Student: How can a small helical binder grip a site where greasy rings sit among polar loops and charges of both signs? The target is a FAS1 domain-containing protein from Nitritalea halalkaliphila.

Target sequence: MFLVGICLWSCDAFEDLPVGQEKTVWETLLEREDAALFVSVVERLTIVDTLQAFSPITVFVPSPESLALWANVALPEDADSVQLDAARNRILYHVVFNRRLLGAIEEETLPTLFEPNVISVTLQSGVRVLNEQAAVIEGNVDARNGIIHFIDGFLNPM

Starting minibinder: LREFYEALAELRRSATPEEREFVERFVFDHFERMGDGLSEDERRRRLRALYEDVKRALAERRQ

In silico complex, binder last:
Amino acid sequence: MFLVGICLWSCDAFEDLPVGQEKTVWETLLEREDAALFVSVVERLTIVDTLQAFSPITVFVPSPESLALWANVALPEDADSVQLDAARNRILYHVVFNRRLLGAIEEETLPTLFEPNVISVTLQSGVRVLNEQAAVIEGNVDARNGIIHFIDGFLNPM
Amino acid sequence: LREFYEALAELRRSATPEEREFVERFVFDHFERMGDGLSEDERRRRLRALYEDVKRALAERRQ
Repeated sequence: MFLVGICLWSCDAFEDLPVGQEKTVWETLLEREDAALFVSVVERLTIVDTLQAFSPITVFVPSPESLALWANVALPEDADSVQLDAARNRILYHVVFNRRLLGAIEEETLPTLFEPNVISVTLQSGVRVLNEQAAVIEGNVDARNGIIHFIDGFLNPM
Repeated sequence: LREFYEALAELRRSATPEEREFVERFVFDHFERMGDGLSEDERRRRLRALYEDVKRALAERRQ
């Protein structure tokens, strides 16, 4: 009786390990404490499906502090549909076409999902700086449908 | 770009898990080959063509 229990424990306990990235950008962000406010904003603006998309994306996640300052003005609790649409575009401005690994981003412009607005990248002392407004602080967080880069500010279209 | 991403999100909502996996491979492969030097107009044309190809492939699979 006990020998059978021991065999079952050792024979049946293995689970297949994940192969590659199984979590989308959205699912990956849900696990990050430093993305909690960004997650709540994305939910309120109804853009979760974009972050779950089939199509590859790159997402620049603003710092919680910068996002909060922007949201306090742009997303009041009583925001109307015009304000919500404008805020949605500002969050989509942080979403870029295709996978863009940090090391492959040079001094260039990046097309965003808030067309025709682009993000301008400069290299300042080895750091990628966006719109001269925010630096990448943690890059290349890989997900099934994209790449996440954390930045130290909230981006305004130039 | 946004319109393309939103159109695919709608297809994703109606797709079975197997169909989602099929479309992901199709789209990811196309994006790997697309590169990032395209003009806005060329990119838009390729994405529209890709979307139509995805719809066709799903319709054929559902038969």

Tutor: It has to cover nonpolar surface while finding partners for the polar groups it takes away from water. Every structure and every verdict on binding here is computed, not measured.

Student: What happens with L47->E, in the binder's third helix?

Tutor: That candidate scores far below the starting design, which remains the running best. Leucine rests against target F97, and with glutamate no reliable binding arrangement emerges. Burying a charge against that ring is probably costly.

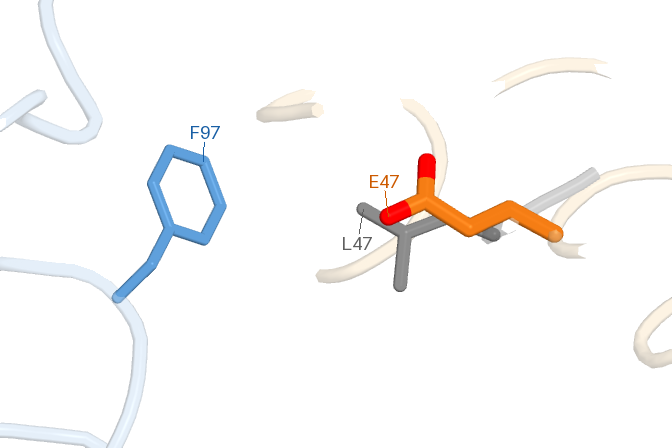
L47->E beside target F97, with the old side chain gray, the new one orange and target residues blue. Here and below, any dashes link polar atoms that lie close in one sampled model; the text follows the consensus of the predictions, so the two can differ.

Student: And L8->M, in the first helix?

Tutor: It is predicted to bind better and becomes the running best. Leucine only grazes target F54 and S55, whereas methionine settles against F54. Its longer, flexible side chain seems to close a gap.

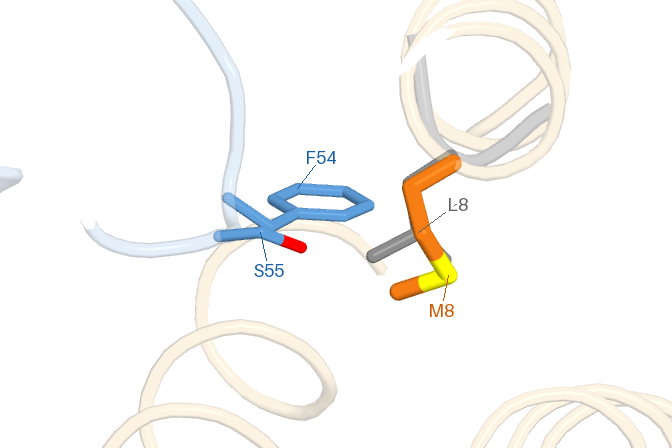
L8->M with target F54 and S55.

Student: With M8 in place, what about R12->Q, a turn further along?

Tutor: It scores about level and is not kept. Arginine touches target Q52 and F54 and hydrogen-bonds to the Q52 backbone. Glutamine touches A53 and F54 and bonds to the F54 backbone instead. Binder F28 gains contact with F54 while V27 and F31 lose target S55, so the exchanges may cancel.

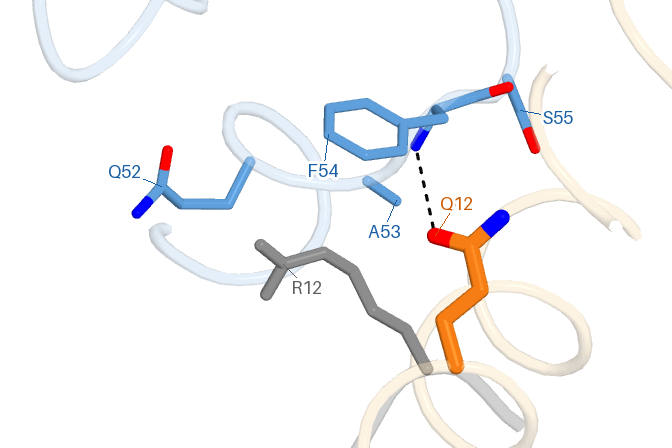
R12->Q with target Q52, A53, F54 and S55.

Student: How does V27->I fare in the second helix?

Tutor: It scores below the running best. Isoleucine keeps valine's contact with target S55 and adds F54, but binder R2 loses target L113 and binder F28 loses target N145. The extra bulk may shift neighbouring side chains.

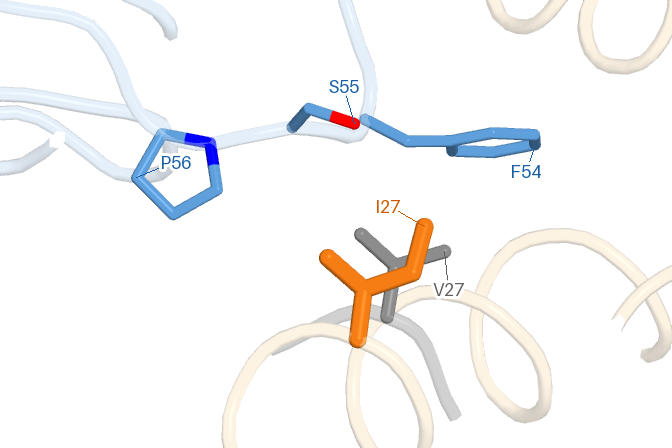
V27->I with target F54, S55 and P56.

Student: Next door, F28->M?

Tutor: Predicted binding hardly changes, and phenylalanine stays. Methionine still lies against target P56 and N145 but gives up R144, suggesting that the ring's contact with that arginine is dispensable.

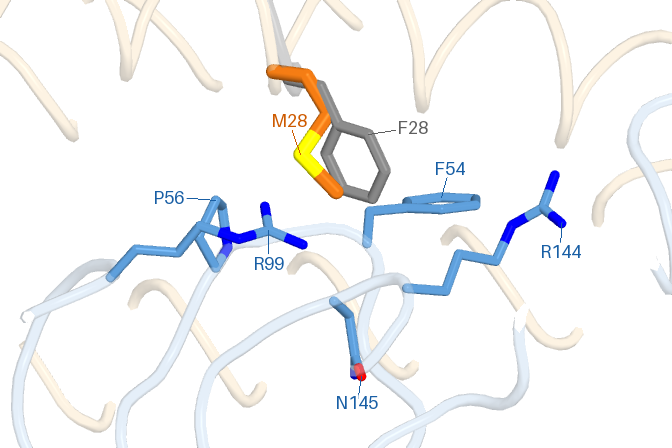
F28->M with target residues including P56, R144 and N145.

Student: What does L1->K do at the binder's tip?

Tutor: This candidate is predicted to bind far worse. Leucine nestles against target F97, P111 and E115, and its backbone hydrogen-bonds to E115. With lysine, the binder cannot be placed with confidence. Despite the nearby acid, this spot appears to need nonpolar packing.

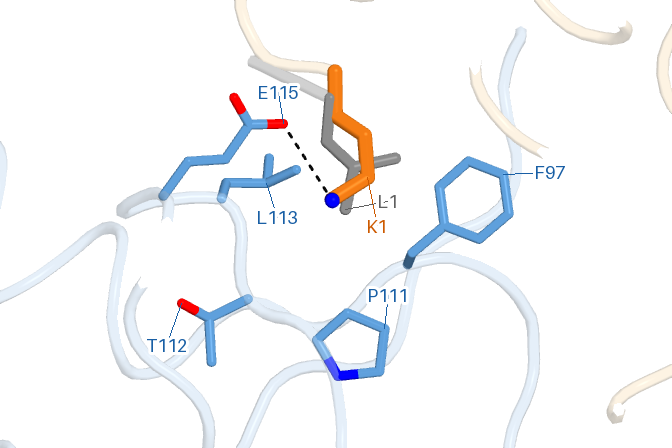
L1->K with target residues including F97, P111 and E115.

Student: Back at position 12, what about R12->D?

Tutor: It scores above the running best and is carried forward with M8. Aspartate sits against target A53 and F54, dropping arginine's contacts with Q52, and the binder loses some packing on target S55 and L113. The contacts don't explain the gain. Glutamine touches the same residues without benefit, so shorter length or negative charge may matter.

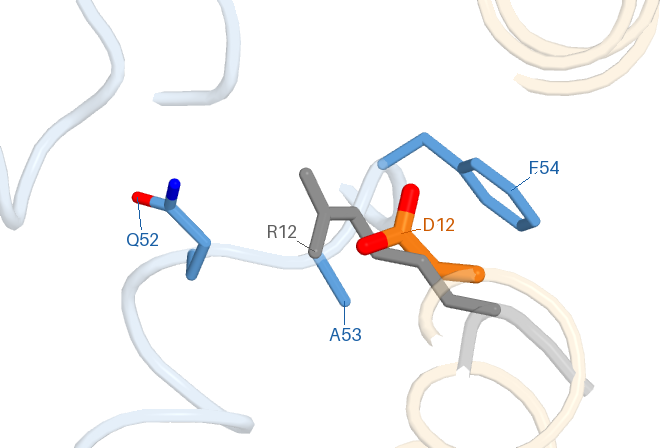
R12->D with target Q52, A53 and F54.

Student: And E21->D, in the second helix?

Tutor: The result is essentially a tie, so glutamate stays. It only brushes target R144, while aspartate forms a salt bridge with it. Such a pair may repay little more than the cost of shedding water.

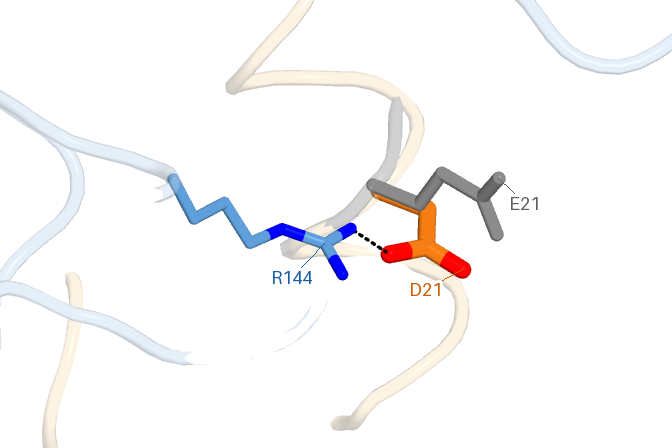
E21->D with target R144.

Student: What comes of F4->M, in the first helix?

Tutor: It scores far below the running best. Phenylalanine makes only glancing contact with target S55, yet methionine leaves no dependable model of the complex. That contact cannot explain the loss; perhaps the ring supports the binder's own fold.

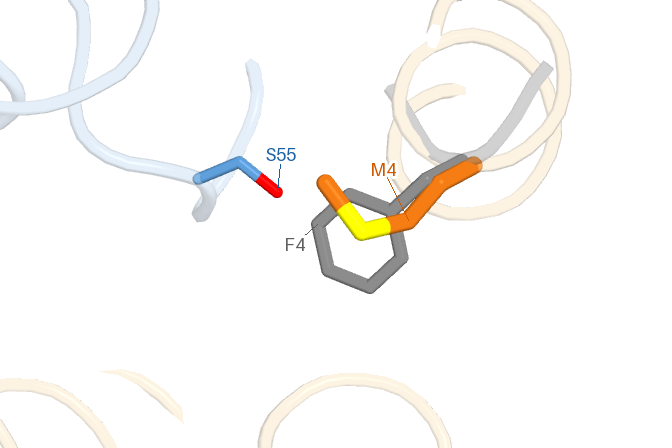
F4->M with target S55.

Student: How about D36->N, in the loop after the second helix?

Tutor: This mutation is predicted to bind better, and N36 joins M8 and D12 in the running best. Aspartate forms a salt bridge with target R100 but lies near the similarly charged E108. Asparagine still touches R100 and hydrogen-bonds to target N98. The new bond and relief from repulsion plausibly outweigh the lost bridge.

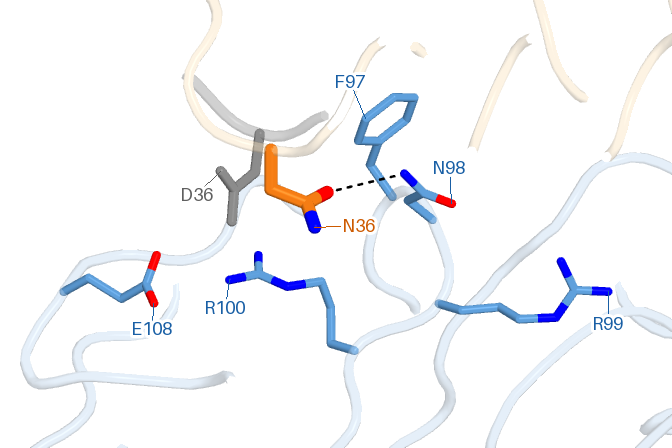
D36->N with target residues including N98, R100 and E108.

Student: What about Y5->L, in the first helix?

Tutor: Predicted binding is far worse. Tyrosine lies among target S55, P56, I57, F97 and L113, hydrogen-bonding to the backbones of P56 and N98. Leucine yields no convincing placement, probably because it lacks both the reach and the hydroxyl.

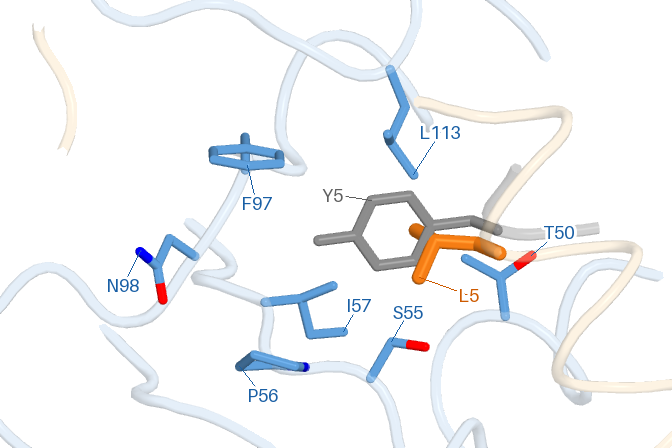
Y5->L with target residues including P56, I57, F97 and N98.

Student: What does E21->D do now that N36 is present?

Tutor: Again it scores about the same and is left behind. This time neither acid holds a lasting contact with the target. The backbone of binder G35 gains a hydrogen bond to target N98, without evident benefit.

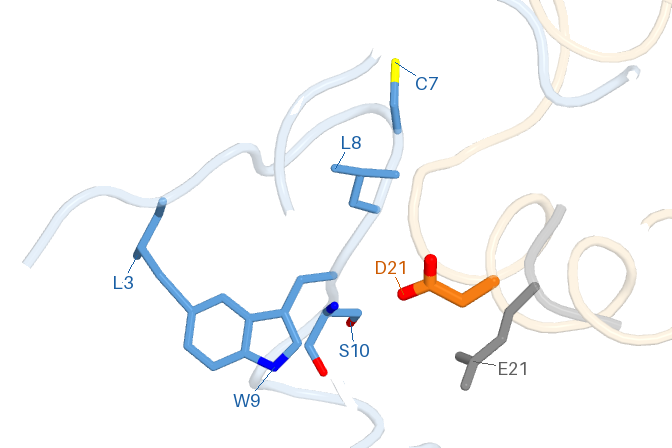
E21->D with target L3, C7, L8, W9 and S10.

Student: And a polar residue at position 28, F28->N?

Tutor: It comes out even with the running best, which keeps F28. Packing against target P56, R144 and N145 gives way to a hydrogen bond with R99. Binder R20 gains a bond to the target's Q52 backbone but approaches the positive R144, and binder D12 loses the bond it now makes to the F54 backbone. These changes seem to balance.

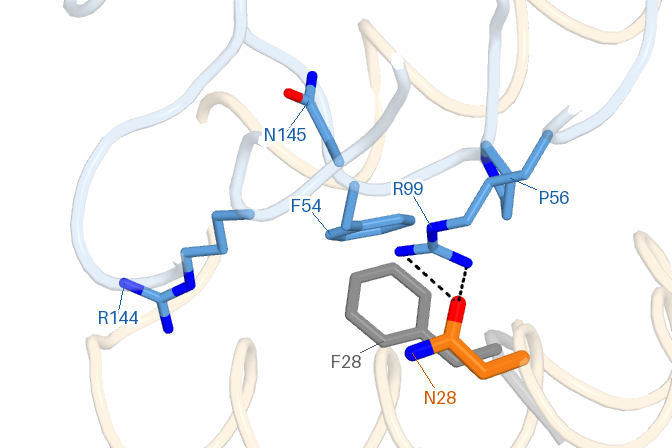
F28->N with target residues including P56, R99, R144 and N145.

Student: In the third helix, how does R43->Y do?

Tutor: It scores below the running best. Arginine lies against both target F97 and P111, but tyrosine keeps only F97, and binder M34 loses its own contact with that ring. A rigid aromatic may fit this space less well than a flexible chain.

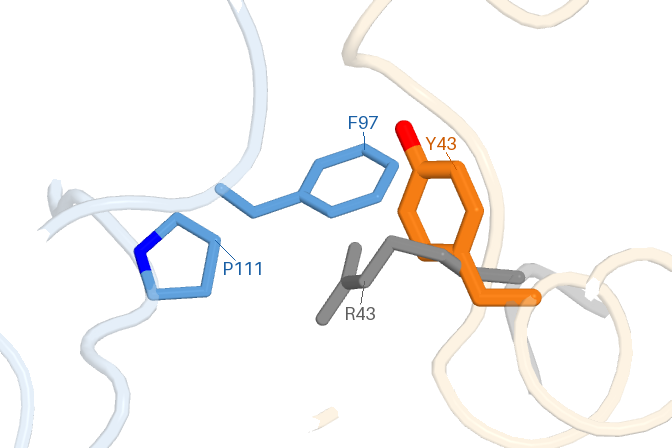
R43->Y with target F97 and P111.

Student: What if E21->Q removes the charge at position 21?

Tutor: There is no real change in predicted binding, so E21 remains. Neither side chain engages the target consistently, which fits this position's indifference to aspartate too.

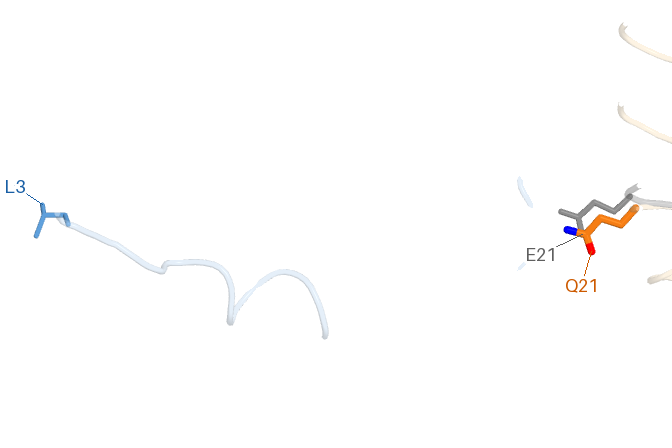
E21->Q with target L3.

Student: And F31->R, later in the second helix?

Tutor: That candidate falls far below the running best. Phenylalanine presses against target P56, F97 and N98, with a backbone hydrogen bond to N98, whereas arginine finds no stable partner. Binder M34 picks up P56 and N98, but D12 and F28 lose contacts. The rearrangement apparently cannot replace the ring.

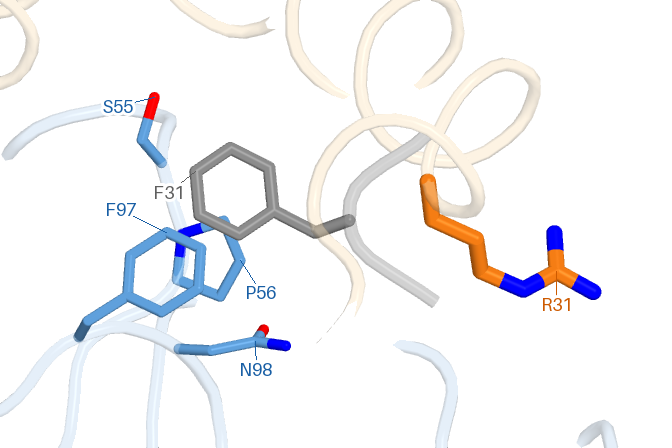
F31->R with target S55, P56, F97 and N98.

Student: What about Y5->F, which removes the hydroxyl?

Tutor: It is predicted to bind far worse. The ring touches the same target residues, but the hydrogen bonds to the P56 and N98 backbones vanish, as does binder D12's bond to target F54. Taken with the leucine result, this suggests that the hydroxyl is crucial and packing alone is insufficient.

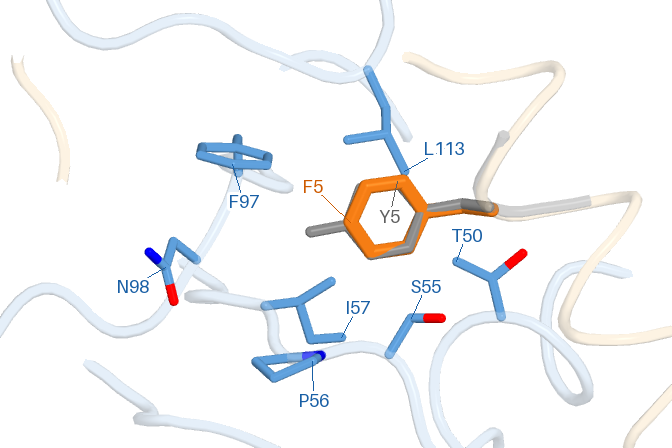
Y5->F with target residues including P56, F97, N98 and L113.

Student: How does E24->Y turn out, in the second helix?

Tutor: It scores below the running best. Both residues touch target F54 and R144, but tyrosine replaces the R144 salt bridge with a bond to its backbone. Although binder E21 takes over the bridge, F28 loses target P56 and F31 loses its bond to target N98. The cost may lie partly in those disturbed neighbours.

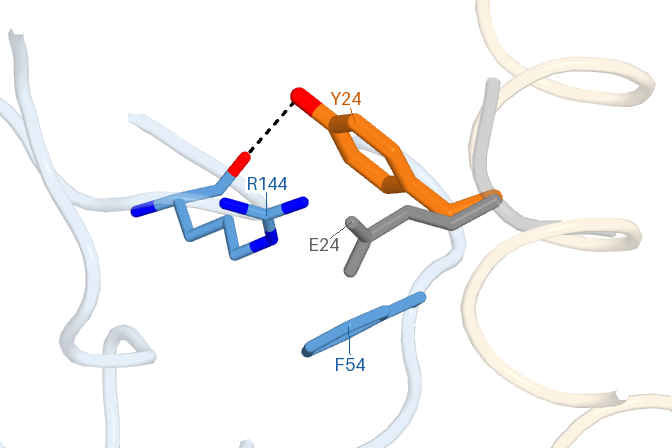
E24->Y with target F54 and R144.

Student: And N36->W, back in the loop?

Tutor: The prediction is for worse binding, so asparagine stays. Tryptophan leans on target N98 and R100 but lacks the hydrogen bond to N98. Aspartate lacks it too, which points to that bond as a useful feature.

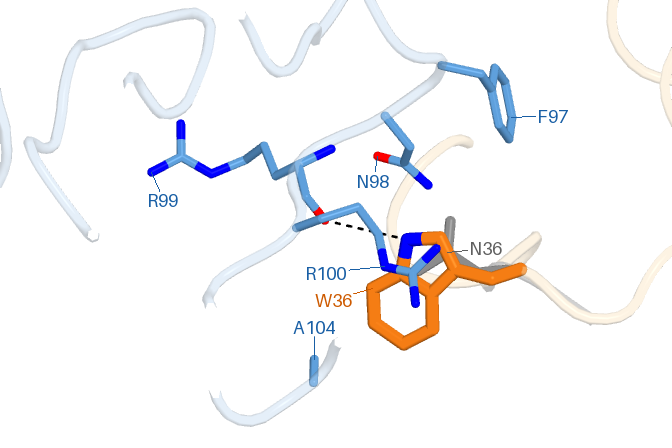
N36->W with target residues including N98 and R100.

Student: Which design is best overall?

Tutor: The one carrying L8->M, R12->D and D36->N. It scores far above the start, and its interface is modelled with confidence.

Final sequence: LREFYEAMAELDRSATPEEREFVERFVFDHFERMGNGLSEDERRRRLRALYEDVKRALAERRQ

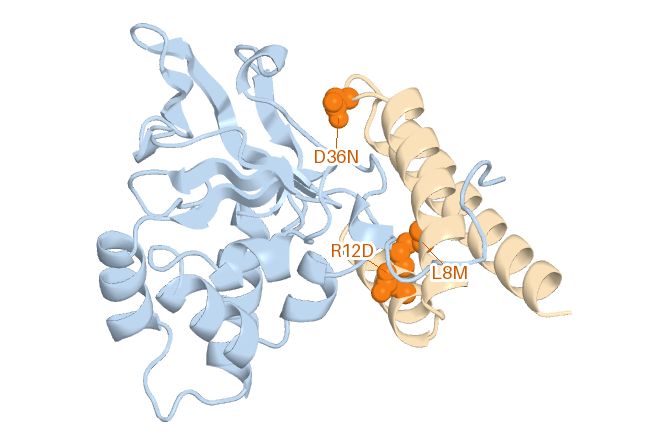
The final complex, with the target pale blue, the binder pale orange and the mutated side chains M8, D12 and N36 as orange spheres.

Student: So what does this target want from a binder?

Tutor: The predictions favor tyrosine at binder position 5, with its ring packed and its hydroxyl bonded to the target backbone at P56 and N98. They also favor nonpolar cover around target F97 from binder L1, F31 and L47, with the flexible R43 alongside.

Near target F54, the preferred binder residues are a long nonpolar methionine at 8, a short acidic aspartate at 12 and a compact valine at 27. Glutamate at 24 pairs with target R144, and a neutral asparagine at 36 bonds to target N98. Binder F4 is worth keeping despite its scant contact, while positions 21 and 28 tolerate the mutations tried.

The predictions argue against charged side chains at 1, 31 and 47, against removing the Y5 hydroxyl, against extra bulk at 27, and against large aromatics at 24, 36 and 43.